# Designing a nanobody against a CUB domain

The target is a CUB domain of human CUB and sushi domain-containing protein 3.

Target sequence: CGGTMRGSSGIISSPSFPNEYHNNADCTWTIVAEPGDTISLIFTDFQMEEKYDYLEIEGSEPPTIWLSGMNIPPPIISNKNWLRLHFVTDSNHRYRGFSAPYQGS

Starting nanobody, numbered sequentially rather than by an antibody scheme: QVQLVESGGGVVQPGRSLRLSCAASGFTVDDNIMGWYRQAPGKQRELVARIYPLGRYINYADSVKGRFTISRDNSKNTMYLQMNSLKPEDTAVYYCAAALSSSGIYALSHWGQGTQVTVSS

This is the structural model for those sequences.
Amino acid sequence: CGGTMRGSSGIISSPSFPNEYHNNADCTWTIVAEPGDTISLIFTDFQMEEKYDYLEIEGSEPPTIWLSGMNIPPPIISNKNWLRLHFVTDSNHRYRGFSAPYQGS
Amino acid sequence: QVQLVESGGGVVQPGRSLRLSCAASGFTVDDNIMGWYRQAPGKQRELVARIYPLGRYINYADSVKGRFTISRDNSKNTMYLQMNSLKPEDTAVYYCAAALSSSGIYALSHWGQGTQVTVSS
Repeated sequence: CGGTMRGSSGIISSPSFPNEYHNNADCTWTIVAEPGDTISLIFTDFQMEEKYDYLEIEGSEPPTIWLSGMNIPPPIISNKNWLRLHFVTDSNHRYRGFSAPYQGS
Repeated sequence: QVQLVESGGGVVQPGRSLRLSCAASGFTVDDNIMGWYRQAPGKQRELVARIYPLGRYINYADSVKGRFTISRDNSKNTMYLQMNSLKPEDTAVYYCAAALSSSGIYALSHWGQGTQVTVSS
């Protein structure tokens, strides 16, 4: 799971989405847009165990955000031409995870 | 009133050790994401070590792996950074930082004043 995404748009989803993610997932995605562009990331689904499972996001303001829990987060807008997502799980309880379309502009 | 107070910095020779402390008030260190960051003159602040709620995960910068250890003592509400085998490139102001939860969102928003660590002969 993970990788570098160089297209102008796409979708990042947790492993096995829309099925439940597995324990001990450790996935990293890097979205790279054209120089001068920023990236919007909008969540269409978000379910994970709060405090146990995290989606870490770098490249926005604040410079590092961690997302967890059952609420769909607000849109994330980068202040760079890249975003990095790091999904880490270590829980007995598994959920659907997340799905997040992104678009460069 | 969230407050973070670092201590334990100083001037040491290469190869020696220091332990930094970050005393926290206004929140519980075990329930939140905590970290140590450092900033050398003319450089951007960078992550050194991070510890997650309940001790589930710990991250280290590659440059400090095997030499530094992050820990906490919940009875004292204090986070520590044990720095062994110090090198001149570890010279920086070290900051503790906290990301407190709001509706499942943790944002790195609280910082201590910093403590200077200088490694030179």

All structures, and all verdicts on whether a mutation helps binding, are computed rather than measured.

## Around the target's Tyr54 and Trp66

Problem: The binder's Ala99 and Tyr106 both rest on target Trp66. Tyr106 also pairs backbones with it and touches target Tyr54. Would the Ala99Met and Tyr106Val mutant be a stronger or a weaker candidate?

Solution: Far weaker, by prediction. No reliable pose emerges, so contacts cannot explain the loss, and neither mutation can be blamed alone.

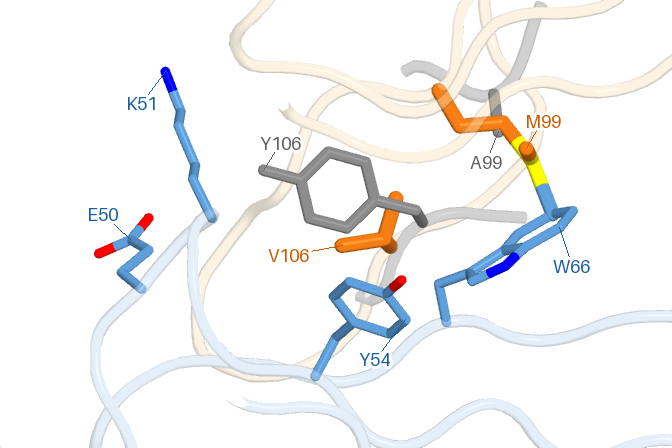
Tyr106Val and Ala99Met near target Glu50, Lys51, Tyr54 and Trp66, with old side chains gray, new ones orange and target residues blue. Throughout, dashed lines are the polar contacts of just the one model drawn; the text goes by what most predictions agree on, which may be fewer bonds.

Problem: The binder's Ile33, in CDR1, lies against target Tyr54 and Trp66, while its Ile58 has no lasting contact. Does Ile33Pro with Ile58Thr improve, impair or maintain binding?

Solution: It likely impairs predicted binding. The pose is again uncertain, leaving the cause open.

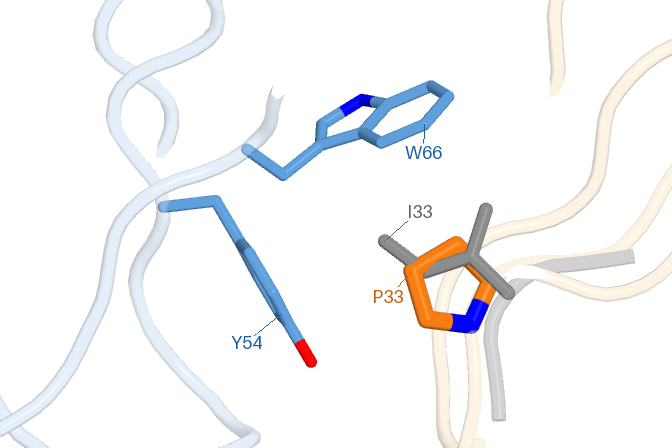
Ile33Pro beside target Tyr54 and Trp66.

## CDR3 near the target's Glu50 and Asn71

Problem: The binder's Ser101 and Ser103 only graze target Glu50 and Asn71, respectively. Is Ser101Asp with Ser103Gly affinity-enhancing, affinity-reducing or affinity-neutral?

Solution: Strongly affinity-enhancing, as modelled, and this becomes the best design so far. Gly103 still grazes Asn71, and Asp101 sits near the like-charged Glu50, which hardly explains the gain. Elsewhere, binder Leu108 gains packing and a backbone hydrogen bond with target Thr64, while binder Asp31 loses its salt bridge to target Lys51. CDR3 may settle differently, through either mutation or both.

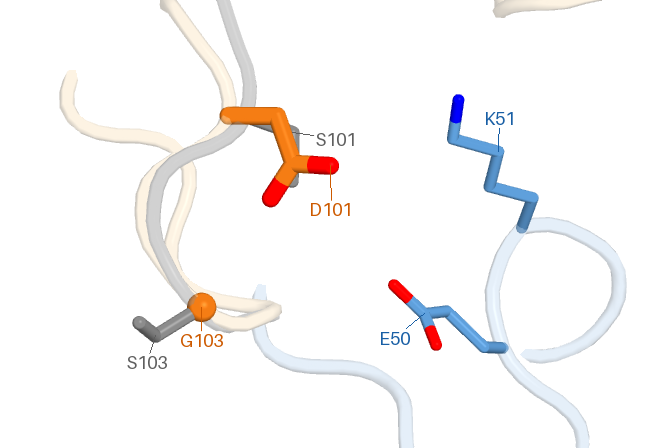
Ser101Asp and Ser103Gly with target Glu50 and Lys51.

## The aromatic patch and its neighbours

Problem: The binder's Leu54 brushes target Tyr52, and its Tyr106 covers target Tyr54 and Trp66. Does Leu54Gly with Tyr106Asn strengthen or weaken the complex?

Solution: It weakens the predicted complex. Asn106 keeps the packing and backbone pairing with Trp66 but leaves Tyr54, and Gly54 makes no stable contact. Binder Arg56 and Tyr57 also lose their hold on target Tyr52, so a loosened CDR2 may contribute.

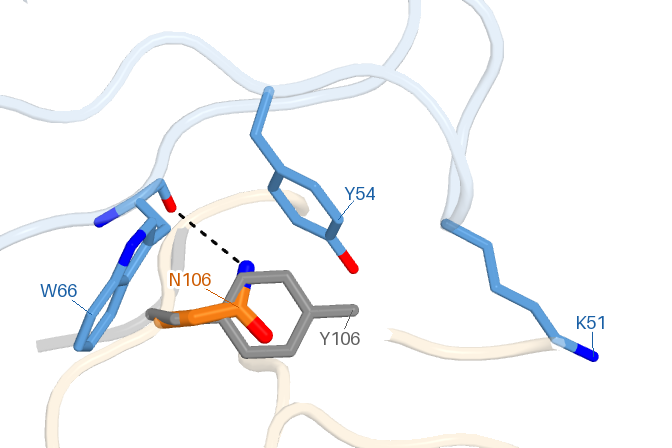
Tyr106Asn near target Lys51, Tyr54 and Trp66.

Problem: The binder's Ile33 spans target Tyr54 and Trp66. Does binding get worse or better with Ile33Val?

Solution: Much worse, the prediction says. Valine reaches Trp66 but not Tyr54, suggesting that isoleucine's extra carbon is needed to bridge the two rings.

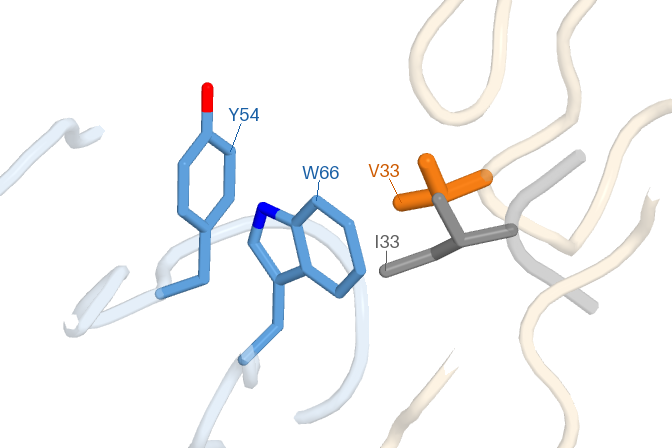
Ile33Val beside target Tyr54 and Trp66.

Problem: The binder's Leu108 touches target Thr64 and Trp66 and pairs backbones with Thr64. Is Leu108Met a stronger binder than the best design so far, or a weaker one?

Solution: A weaker one, as computed. Methionine keeps only Trp66, and binder Tyr57 loses hydrogen bonds to the target backbone. The unbranched side chain may seat the whole binder differently.

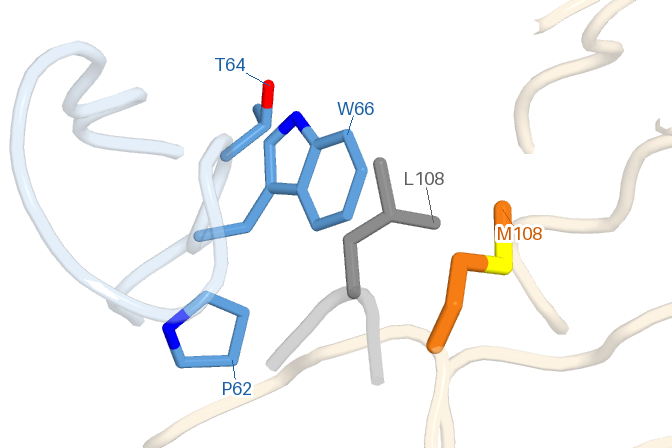
Leu108Met near target Pro62, Thr64 and Trp66.

Problem: The binder's Ile105 sits on target Leu67 and Pro74. Would Ile105Leu make a stronger or a weaker candidate?

Solution: Neither; predicted binding seems equivalent, so Ile105 stays. Leucine keeps both contacts and adds target Ile65, but probably buries a similar amount of hydrophobic surface.

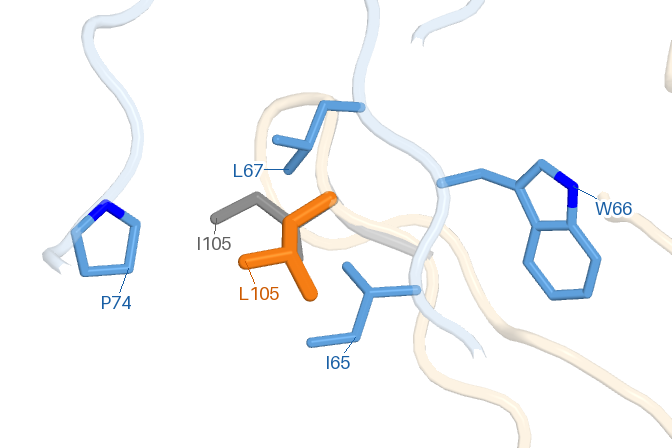
Ile105Leu among target Ile65, Trp66, Leu67 and Pro74.

## The CDR1 and CDR2 side

Problem: The binder's Leu54 just reaches target Tyr52. Does Leu54Tyr improve, impair or maintain binding?

Solution: It likely maintains modelled binding and is not carried forward. The new ring lies against target Lys51 and Tyr52, and Lys51 gains polar contacts with binder Asp31, Asp101 and Tyr106. These may do little more than replace contacts with water.

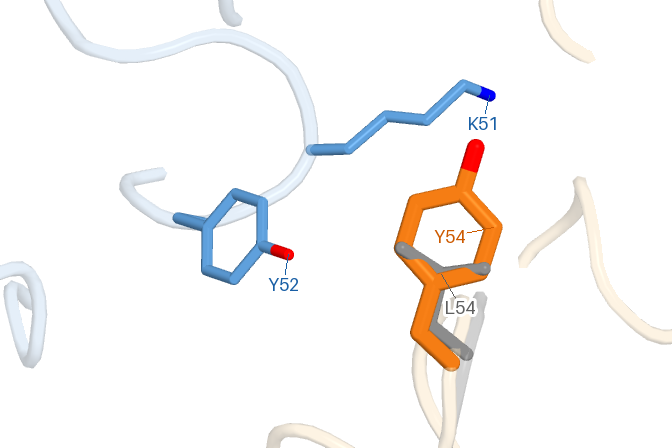
Leu54Tyr beside target Lys51 and Tyr52.

Problem: The binder's Ile33 contacts target Tyr54 and Trp66, while its Arg56 leans on target Tyr52 and forms a salt bridge with target Asp90. Is Ile33Tyr with Arg56Asp affinity-enhancing, affinity-reducing or affinity-neutral?

Solution: Sharply affinity-reducing, by prediction. Tyr33 touches only Trp66, Asp56 has no lasting partner, and the binder's Tyr52 comes off Trp66. Crowding at position 33 and charge reversal near Asp90 are both plausible causes.

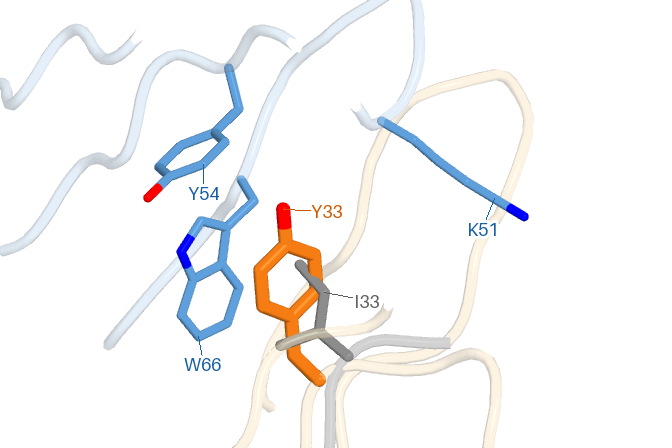
Ile33Tyr near target Lys51, Tyr54 and Trp66.

Problem: The binder's Tyr57 hydrogen-bonds to the backbones of target Tyr52 and Asp90 and rests on target Tyr54 and Val88. Does Tyr57Arg strengthen or weaken the complex?

Solution: It strengthens the modelled complex and joins the best design so far. Arginine retains just the Tyr52 bond and the Val88 contact, so these contacts do not explain the gain. Its positive charge may suit the acidic surface around Asp90.

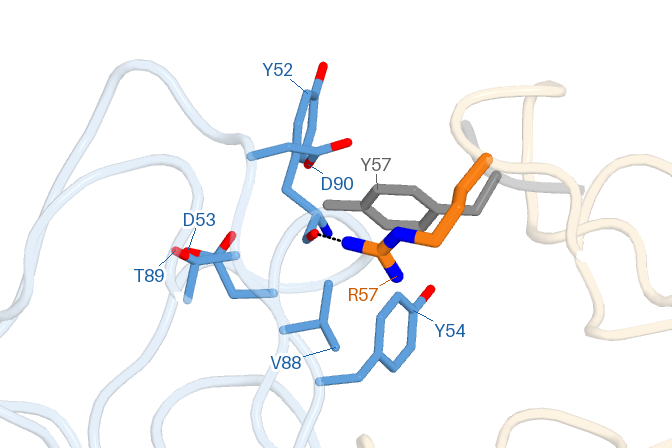
Tyr57Arg among target Tyr52, Asp53, Tyr54, Val88, Thr89 and Asp90.

Problem: The binder's Val29 makes no persistent target contact. Does binding get worse or better with Val29Ile?

Solution: Most likely neither, as computed, and Val29 stays. Isoleucine does not engage the target either, which probably explains the tie.

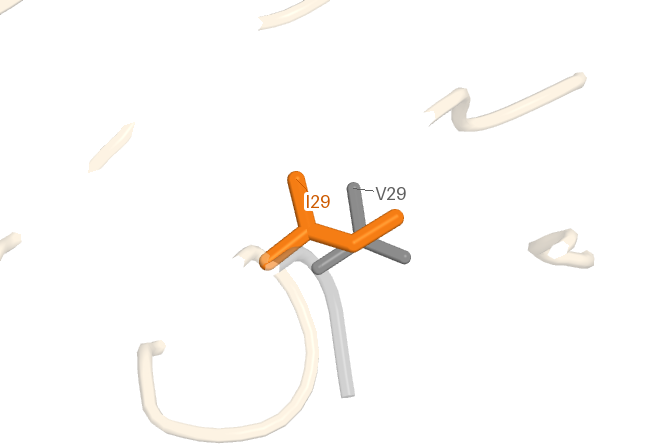
Val29Ile, with no target residue close enough to draw.

Problem: The binder's Pro53 lightly touches target Lys51 and Tyr54. Which better describes Pro53Gln: a stronger binder than the best design so far, or a weaker one?

Solution: A weaker one, by prediction. Glutamine hydrogen-bonds to Tyr54, but binder Arg56 trades its salt bridge with target Asp90 for a hydrogen bond to target Tyr52. Proline's rigidity may help shape CDR2.

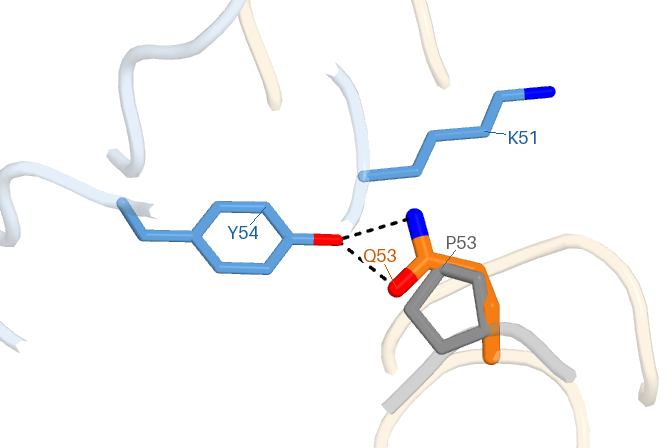
Pro53Gln beside target Lys51 and Tyr54.

## Along the target's Thr64 to Ser68

Problem: The binder's Tyr52 touches target Tyr54 and hydrogen-bonds to target Trp66, while its Gly104 pairs backbones with target Ser68. Would the Tyr52Lys and Gly104Phe mutant be a stronger or a weaker candidate?

Solution: Far weaker, it seems from the prediction. Lys52 keeps only the Tyr54 contact, Phe104 leaves Ser68 for target Asn71, and binder Leu108 releases target Thr64. CDR3 appears displaced, though either mutation could contribute.

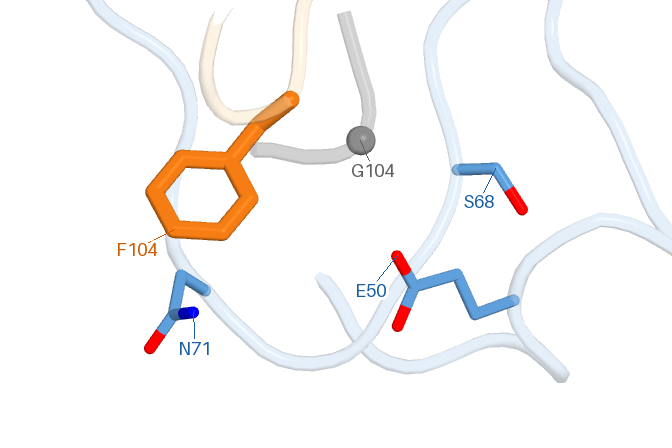
Gly104Phe near target Glu50, Ser68 and Asn71.

Problem: The binder's Gly104 meets target Ser68 through its backbone. Does Gly104Lys alone improve, impair or maintain binding?

Solution: It is expected to impair binding severely. Lysine rests on target Pro74, the Ser68 bond disappears, and binder Tyr106 and Leu108 lose target Tyr54 and Thr64, respectively. Pairing with Ser68 probably depends on glycine's small size or backbone freedom.

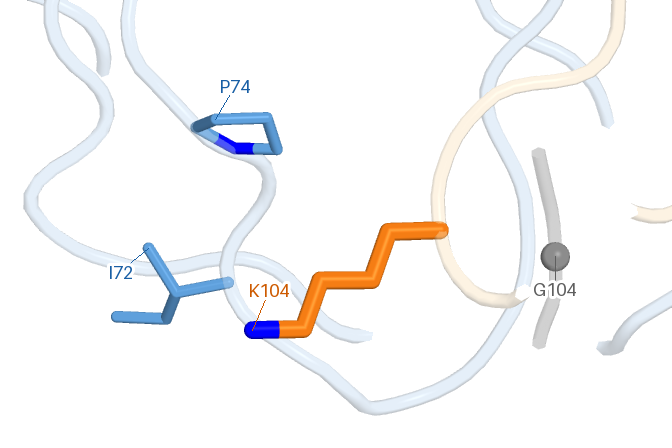
Gly104Lys near target Ile72 and Pro74, with the old binder laid onto the new pose.

Problem: The binder's Tyr106 lies on target Tyr54 and Trp66 and pairs backbones with the latter. Is Tyr106Arg affinity-enhancing, affinity-reducing or affinity-neutral?

Solution: Affinity-neutral, as modelled, so Tyr106 stays. Arginine keeps both Trp66 interactions but not Tyr54, and binder Leu108 lets go of target Thr64. A restored salt bridge between binder Asp31 and target Lys51 may compensate.

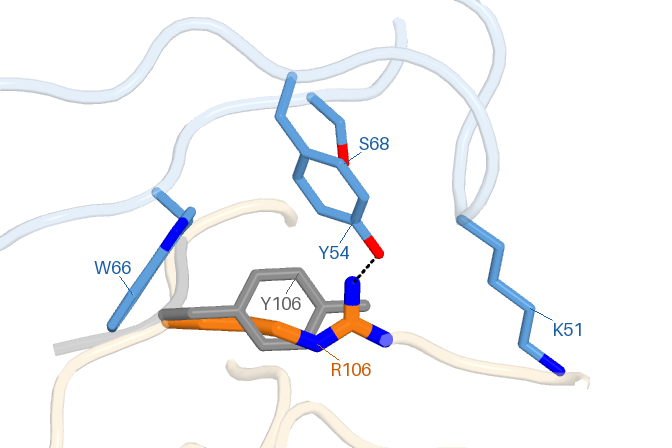
Tyr106Arg near target Lys51, Tyr54, Trp66 and Ser68.

Problem: The binder's Ile105 nestles against target Leu67 and Pro74. Does Ile105Tyr strengthen or weaken the complex?

Solution: It strengthens the predicted complex and is kept. Tyrosine adds target Ile65, and the backbone of binder Gly103 bonds to target Asn71. Leucine gained these same contacts without benefit, so the broad ring probably covers this hydrophobic patch more fully.

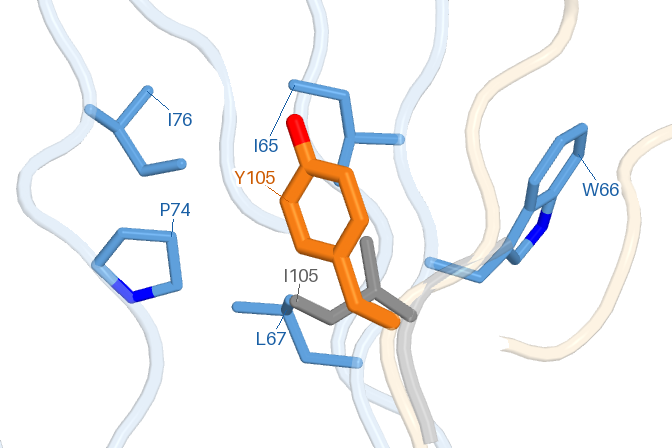
Ile105Tyr among target Ile65, Trp66, Leu67, Pro74 and Ile76.

## The whole interface

The best design overall carries Tyr57Arg, Ser101Asp, Ser103Gly and Ile105Tyr. It is predicted to bind far better than the start, with a confidently modelled interface.

Final sequence: QVQLVESGGGVVQPGRSLRLSCAASGFTVDDNIMGWYRQAPGKQRELVARIYPLGRRINYADSVKGRFTISRDNSKNTMYLQMNSLKPEDTAVYYCAAALDSGGYYALSHWGQGTQVTVSS

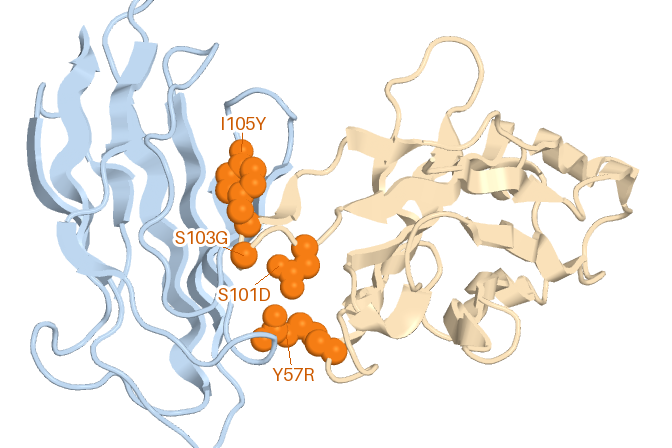
The final complex, with the target pale blue, the binder pale orange and side chains that differ from the start as orange spheres.

The predictions favor a binder that surrounds target Tyr54 and Trp66. Binder Ile33, Tyr52 and Tyr106 touch both rings, while Arg50, Ala99 and Leu108 add to the cover on Trp66. Position 33 prefers isoleucine's exact shape, whereas 106 tolerates arginine.

They also favor backbone pairing from binder Gly104, Tyr106 and Leu108 to target Ser68, Trp66 and Thr64, with Asp101 and Gly103 together in the loop and an aromatic ring at 105 over target Ile65, Leu67 and Pro74. Complementary charges complete the final model: binder Asp31, Arg50 and Arg57 form salt bridges with target Lys51, Glu56 and Asp90.

The predictions argue against a large side chain at binder position 104, resizing Ile33, glutamine at 53 and methionine at 108. Extra contacts alone, as with tyrosine at binder position 54, do not guarantee better predicted binding.